A compact helical protein poses an awkward chemical problem for a binder. Nonpolar side chains on a helix lie among polar and charged ones, so a loop that covers them must also accommodate their neighbors, or pay for stripping water from groups left without a partner. Here the target is a spore coat protein from Paenibacillus, possibly a single domain of it, and the binder is a nanobody. All structures and outcomes below are predicted by computation, and none has been measured.

Target sequence: MNNHQMQPLSVKELEYISDSISNEDMQIKLCSAAAISSQTPAIQQACMQYVRIHEQHLQRLADSIRQHEALAPSHMQ

Starting nanobody: EVQLVESGGGLVQAGDSLRLSCTASGRTSSILAVAWFRQAPGKEREFVSVILLRTRVADYADSVRGRFSISADSAKNTVYLQMNSLKPEDTAVYYCAVQGYTGNYGLKGPEDYDHWGQGTQVTVSS

This is the structural model for those sequences.
Amino acid sequence: MNNHQMQPLSVKELEYISDSISNEDMQIKLCSAAAISSQTPAIQQACMQYVRIHEQHLQRLADSIRQHEALAPSHMQ
Amino acid sequence: EVQLVESGGGLVQAGDSLRLSCTASGRTSSILAVAWFRQAPGKEREFVSVILLRTRVADYADSVRGRFSISADSAKNTVYLQMNSLKPEDTAVYYCAVQGYTGNYGLKGPEDYDHWGQGTQVTVSS
């Protein structure tokens, strides 16, 4: 019995998560560009730390969506 | 565990091109960056190129910039190094290496990479 599982996502919640994923993806692109273009090792390392944080956060958001899709498949607004 | 296999090395003449491949297997979803390093006999391992897999942003050592190009094919879990206008000083064993989401944050030192291939020899005759 899985009645202790998370509820299906509302349309509003899915829109918020989608916006958050878009913001994280943009941050990763900007930080990656900054890391590659830096000629200062300390700045490059700081930018790569930021890239890792945002990629891990994206993974957590994606896992949350996948888990909720399994509870309410195919019907998302 | 990630396992890396390099291929594509060989003997060529100055001015020729080669394309190296680095194919990853195992826990490939944990790979953030892939780099190429090279080591000539009696010398230290030196950075050649790096690519960040998610964004495909890449960088190169000054000695190869404009001649080498790094790319990735996610469907094949493979990273390529296209080496054009090869010079005798490019002669080395070429290694691919991967960085995951833990460890050092740098991109260009050998100490920044967790797993290494066994290498492929590139020899450029004059």

Residues are numbered sequentially along each chain, not by an antibody scheme. Every edit is to the nanobody, whose binding loops are CDR1, CDR2 and CDR3. The starting design, which cannot be placed on the target with confidence, is the first running best.

With Tyr105Trp, in CDR3, computed binding goes down. Tryptophan offers a broader aromatic surface than tyrosine, but neither design has a reliable pose, so there are no contacts to explain the loss.

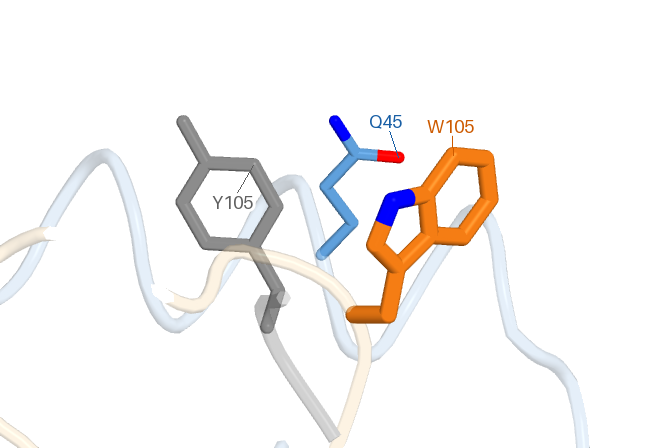
Tyr105Trp near target Gln45, with the old binder laid onto the new pose, the old side chain in gray, the new one in orange and target residues in blue. Each close-up shows one of several predicted models, with close polar atoms joined by dashes; only those that persist from model to model count as bonds in the text.

The neighboring edit, Gly106Phe, gives a poorer predicted binder. Replacing glycine adds bulk and restricts the turns that a backbone can make. Either could matter, but the placement remains too uncertain to say.

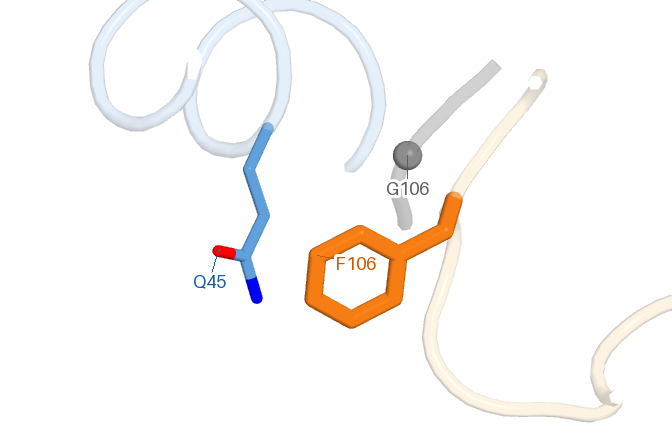
Gly106Phe near target Gln45.

Further along CDR3, the Leu107Lys variant is predicted to bind more weakly. A branched hydrocarbon becomes a flexible, charged chain that is costly to bury, and no dependable pose emerges.

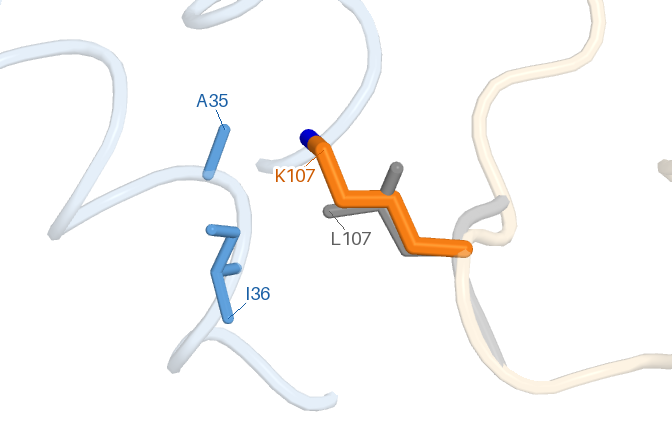
Leu107Lys near target Ala35 and Ile36, with the old binder laid onto the new pose.

Leu107Met also lowers computed binding, again without a settled pose. Methionine is nonpolar, so charge cannot account for both results at this position. Leucine's branched shape may be what is missed.

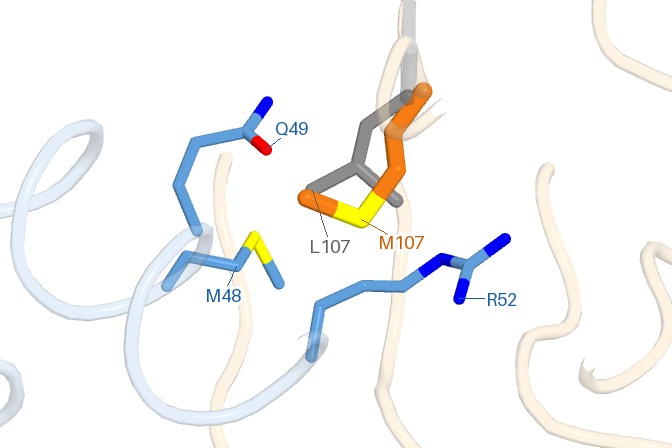
Leu107Met near target Met48, Gln49 and Arg52, with the old binder laid onto the new pose.

In CDR2, Leu52Asp makes a poorer predicted binder. The edit exchanges nonpolar surface for a strongly hydrated carboxylate, though without a trustworthy pose the cause stays open. The starting design remains the running best.

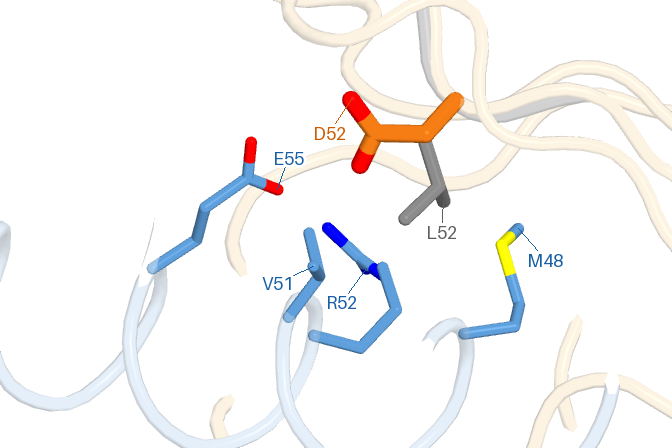
Leu52Asp near target Met48, Val51, Arg52 and Glu55, with the old binder laid onto the new pose.

The next variant combines Asn104Ile, Tyr105Ser and Gly109Arg in CDR3, and computed binding goes up. A confident pose now appears. The nanobody's Ile104 makes a backbone hydrogen bond to target Gln45 and packs against target Met48, Gln49 and Arg52. Its Ser105 only grazes target Gln44 and Gln45, while its Arg109 rests on target Pro41.

Isoleucine plausibly suits this stretch of helix because methionine and the carbon stems of glutamine and arginine together offer a nonpolar surface. The edits arrive together, however, so none can claim the gain alone. All three are carried forward in the new running best.

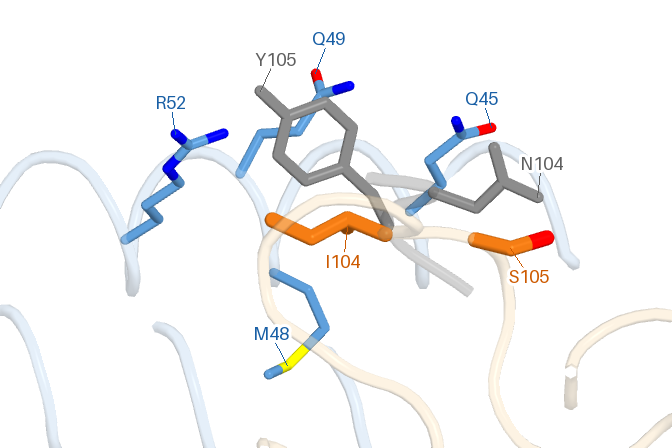
Asn104Ile and Tyr105Ser with target Gln45, Met48, Gln49 and Arg52.

With Ala58Pro in CDR2, plus Ser105Asn and Leu107Ile in CDR3, computed binding falls sharply, and the pose is no longer reliable. In the running best, Ala58 and Ser105 touch the target only lightly, but Leu107 packs against target Ala35, Ile36, Gln44 and Met48 and hydrogen-bonds through its backbone to Gln44. Moving the side chain's branch point could spoil that fit, and proline could distort CDR2. This variant cannot separate the effects.

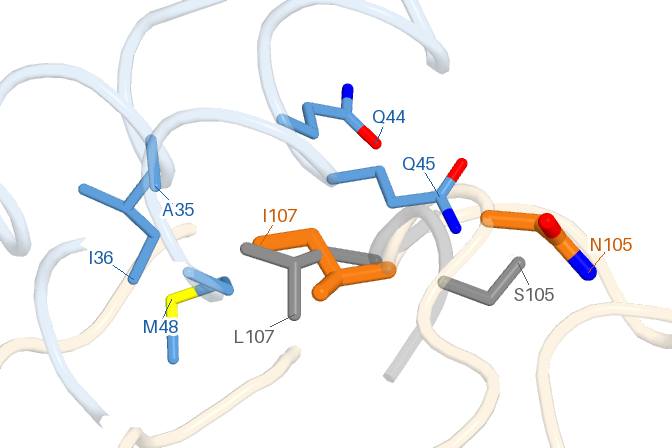
Leu107Ile and Ser105Asn, laid onto the earlier pose, with target Ala35, Ile36, Gln44, Gln45 and Met48.

Arg109Met yields a much poorer predicted binder, also without a confident pose. Arginine had been lying against target Pro41. Methionine keeps a long, flexible chain but lacks the positive charge and the flat guanidinium tip, which suggests that nonpolar reach alone is insufficient.

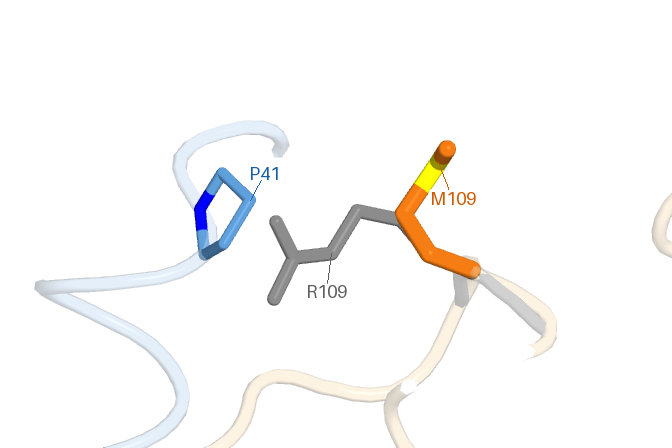
Arg109Met, laid onto the earlier pose, with target Pro41.

The Ser105Ala variant is predicted to bind more weakly. Serine brushed target Gln44 and Gln45, and alanine brushes Gln45, Met48 and Arg52. The larger changes are elsewhere: the nanobody's Leu32, Gln99 and Gly100 gain contacts with target Arg52, but its Ile104 leaves target Met48, its Val50 leaves target Ile36, and its Arg54 loses a salt bridge to target Glu55. The serine hydroxyl may help set the loop's shape, and serine stays.

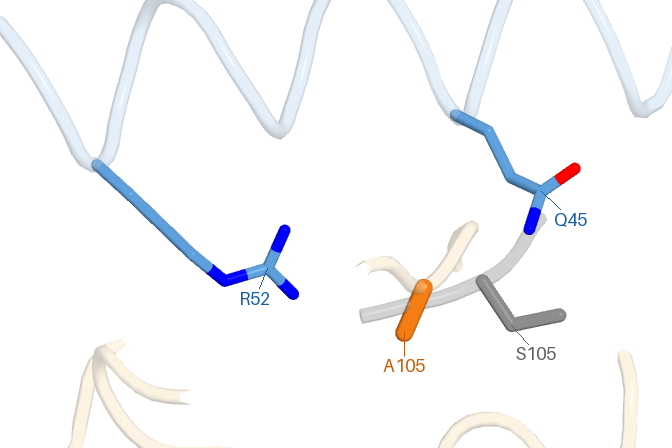
Ser105Ala with target Gln45 and Arg52.

Val57Leu, in CDR2, gives a better predicted binder. Valine packed only against target Ile36, whereas leucine keeps that contact and reaches target Ser32 and Ala33. The nanobody's Tyr101 also gains packing against target Glu55. Small residues leave a shallow patch on a helix, which the longer side chain probably covers more fully. This variant becomes the running best.

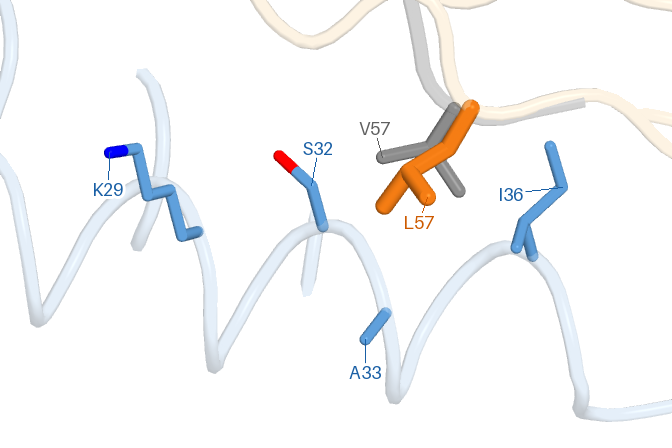
Val57Leu with target Lys29, Ser32, Ala33 and Ile36.

Computed binding goes down with Tyr101Phe, in CDR3. Tyrosine packed against target Arg52 and Glu55, with a backbone hydrogen bond to the former and another hydrogen bond to the latter. Phenylalanine makes neither bond and lies against Glu55 and Gln56. Although the nanobody's Leu32 and Gln99 gain contacts, its Ile104 loses both the bond to target Gln45 and the packing on Met48. The hydroxyl seems to help position the loop in this design, so tyrosine is retained.

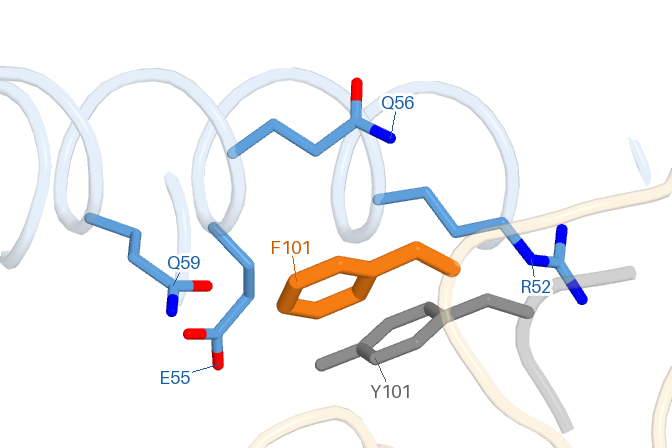
Tyr101Phe with target Arg52, Glu55, Gln56 and Gln59.

With Leu32Phe, in CDR1, the nanobody is predicted to bind far more weakly. Leucine packed against target Met48, and with phenylalanine no convincing pose remains. The nanobody's Ile104 and Leu107 also converge on that methionine, so there may be no room for a rigid ring.

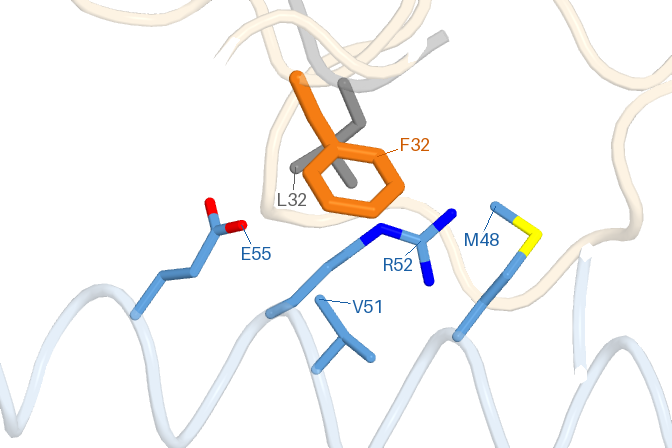
Leu32Phe with target Met48, Val51, Arg52 and Glu55.

Ile104Glu sends computed binding steeply down. A carboxylate might seem a natural partner for target Arg52, but no salt bridge forms. Glutamate only skims target Gln45, Gln49 and Arg52, giving up isoleucine's packing and backbone hydrogen bond. The nanobody's Tyr101 loses its hydrogen bonds too, and a new one from its Gln99 to target Arg52 does not compensate. The position appears to need nonpolar surface more than a complementary charge.

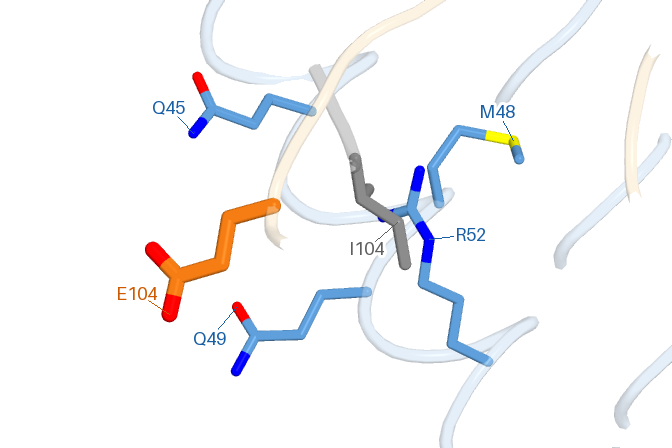
Ile104Glu with target Gln45, Met48, Gln49 and Arg52.

The Ala58Val variant is a far poorer predicted binder. Both side chains make only glancing contact with target Ile36, so the local contacts explain little. Elsewhere, the nanobody's Val50 leaves Ile36, and its Ile104 loses contacts with target Gln45 and Met48. The added branch may shift CDR2 and, with it, the seating of the whole nanobody.

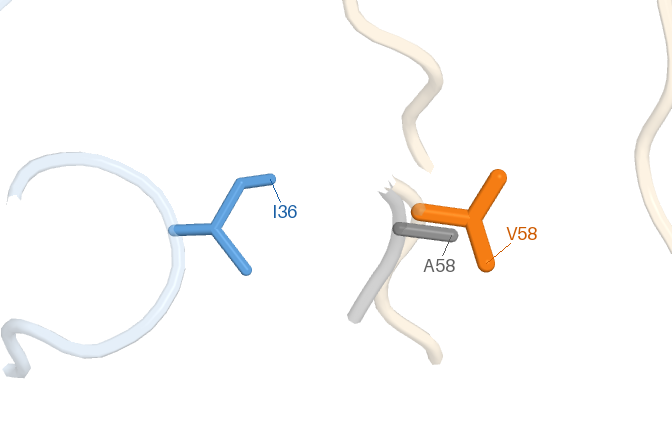
Ala58Val with target Ile36.

With Arg54Leu, also in CDR2, the nanobody is predicted to bind more tightly. Arginine formed a salt bridge with target Asp25 and packed against target Ile28 and Glu55. Leucine gives up the bridge but keeps the packing. The nanobody's Thr55 now reaches target Ile28 and its Leu32 reaches target Arg52, while its Val50 loses target Ile36 and its Lys108 loses hydrogen bonds to the target backbone at Ile36 and Ser38.

An exposed salt bridge often earns little because water competes for both partners, so a compact nonpolar neighbor for Ile28 may be worth more. Leu54 is carried forward in the new running best.

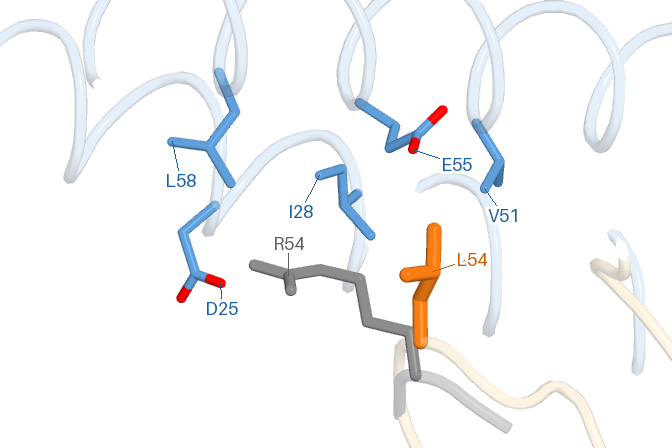
Arg54Leu with target Asp25, Ile28, Val51, Glu55 and Leu58.

Ile104Ser causes a large drop in computed binding. Serine keeps the backbone hydrogen bond to target Gln45 but loses the packing against Met48, Gln49 and Arg52, and the nanobody's Leu107 slips off target Gln44. Since the bond survives, the missing side-chain packing is the likelier cause.

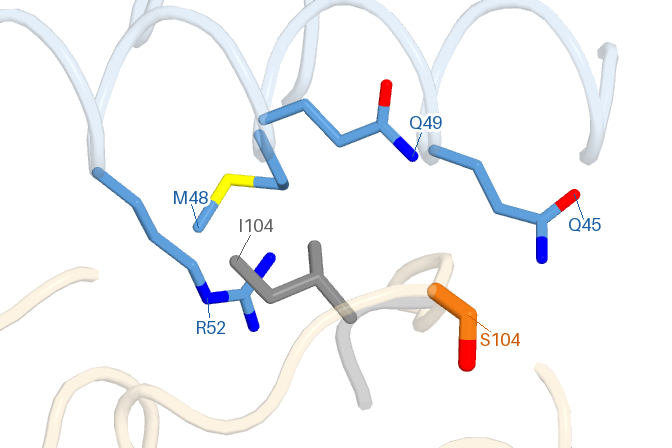
Ile104Ser with target Gln45, Met48, Gln49 and Arg52.

Leu57Val, which restores the original residue, makes a poorer predicted binder. In the running best, leucine covers target Ser32 and Ala33, whereas valine meets only Ile36. The nanobody's Val50, Thr55 and Lys108 gain contacts, but its Leu32 loses target Arg52. Leucine is thus preferred here with either arginine or leucine at nanobody position 54, probably for its reach.

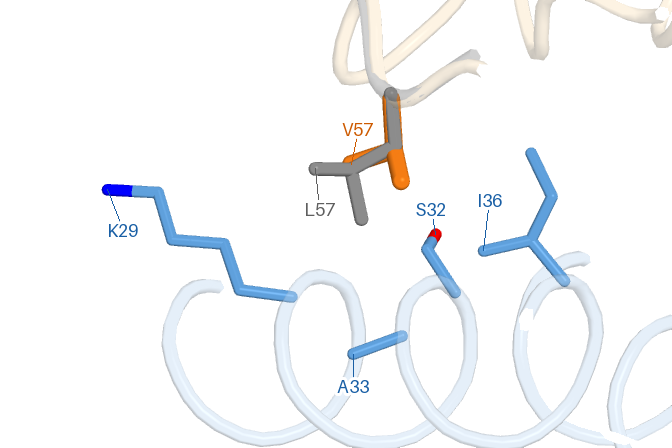
Leu57Val with target Lys29, Ser32, Ala33 and Ile36.

The Ile104Thr variant is predicted to bind much more weakly. Threonine branches like isoleucine but is shorter and polar. It keeps only the backbone bond to target Gln45, and the nanobody's Leu54 and Thr55 lose target Ile28. As with glutamate and serine, the nanobody's Gln99 gains a hydrogen bond to target Arg52 without rescuing the design. All three results point to a need for hydrocarbon bulk.

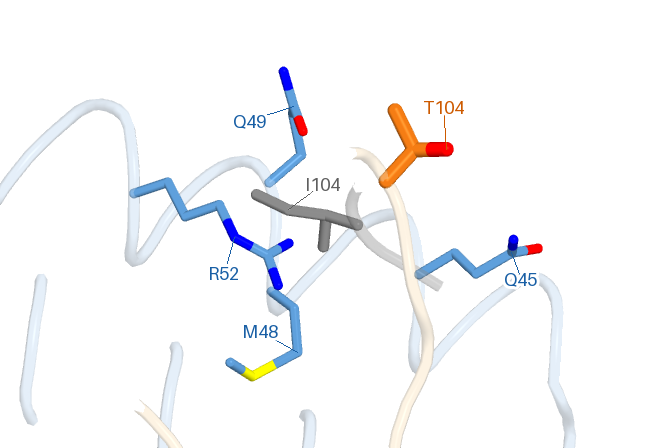
Ile104Thr with target Gln45, Met48, Gln49 and Arg52.

With Arg109Lys, computed binding goes down markedly. Lysine preserves the charge but holds no lasting contact with the target, where arginine rested on Pro41. Taken with the methionine variant, this suggests that the flat guanidinium group matters, although one packing contact does not fully explain so large a loss.

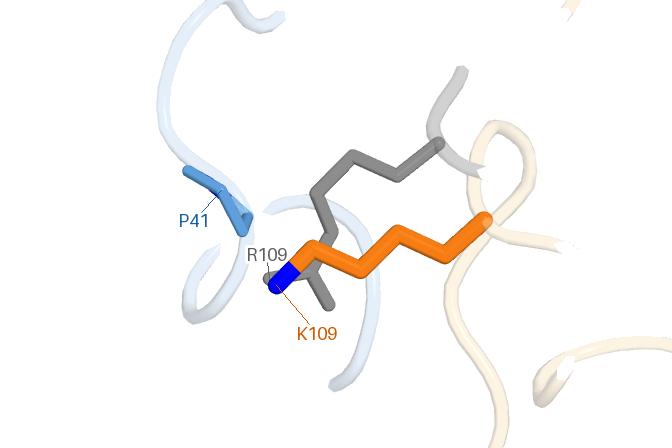
Arg109Lys with target Pro41.

The best design overall is the Arg54Leu variant, which also carries Val57Leu, Asn104Ile, Tyr105Ser and Gly109Arg. It is a far better predicted binder than the start, with an interface modelled at moderate confidence.

Final nanobody: EVQLVESGGGLVQAGDSLRLSCTASGRTSSILAVAWFRQAPGKEREFVSVILLLTRLADYADSVRGRFSISADSAKNTVYLQMNSLKPEDTAVYYCAVQGYTGISGLKRPEDYDHWGQGTQVTVSS

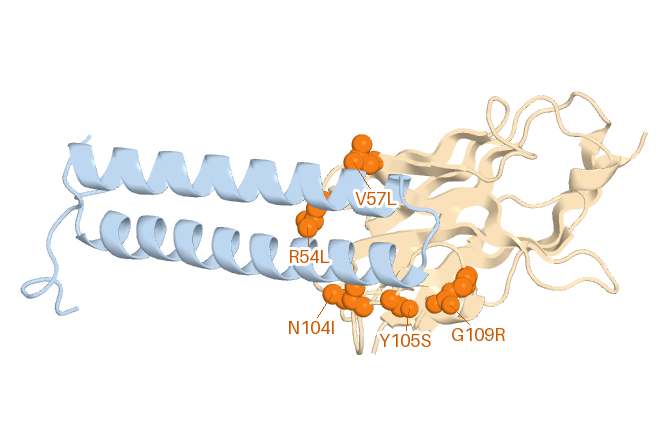
The final complex, with the target in pale blue, the binder in pale orange and side chains that differ from the start as orange spheres.

For this target, the predictions favor nonpolar side chains of the right size spread across two helical stretches. Target Met48 is the hub, contacted by the nanobody's Leu32, Leu52, Ile104 and Leu107. Backbone hydrogen bonds accompany this packing, from the nanobody's Ile104 and Leu107 to target Gln45 and Gln44, and from its Ser30 and Gly100 to target Arg52. Along the other stretch, nanobody Leu54 suits target Ile28 and Leu57 suits target Ser32 and Ala33, with support from the nanobody's Thr55 and Asp59. Beside target Pro41, arginine is favored at nanobody position 109 over lysine or methionine.

The predictions also favor keeping the nanobody's Ala58 small and Ser105 hydroxylated, although they contact the target little, and retaining Tyr101, whose hydroxyl was tested before Leu54 was introduced. They argue against polar or charged residues at nanobody position 104, an aromatic ring at 32 and the shorter valine at 57, and against assuming that a charged target residue needs an opposite charge facing it.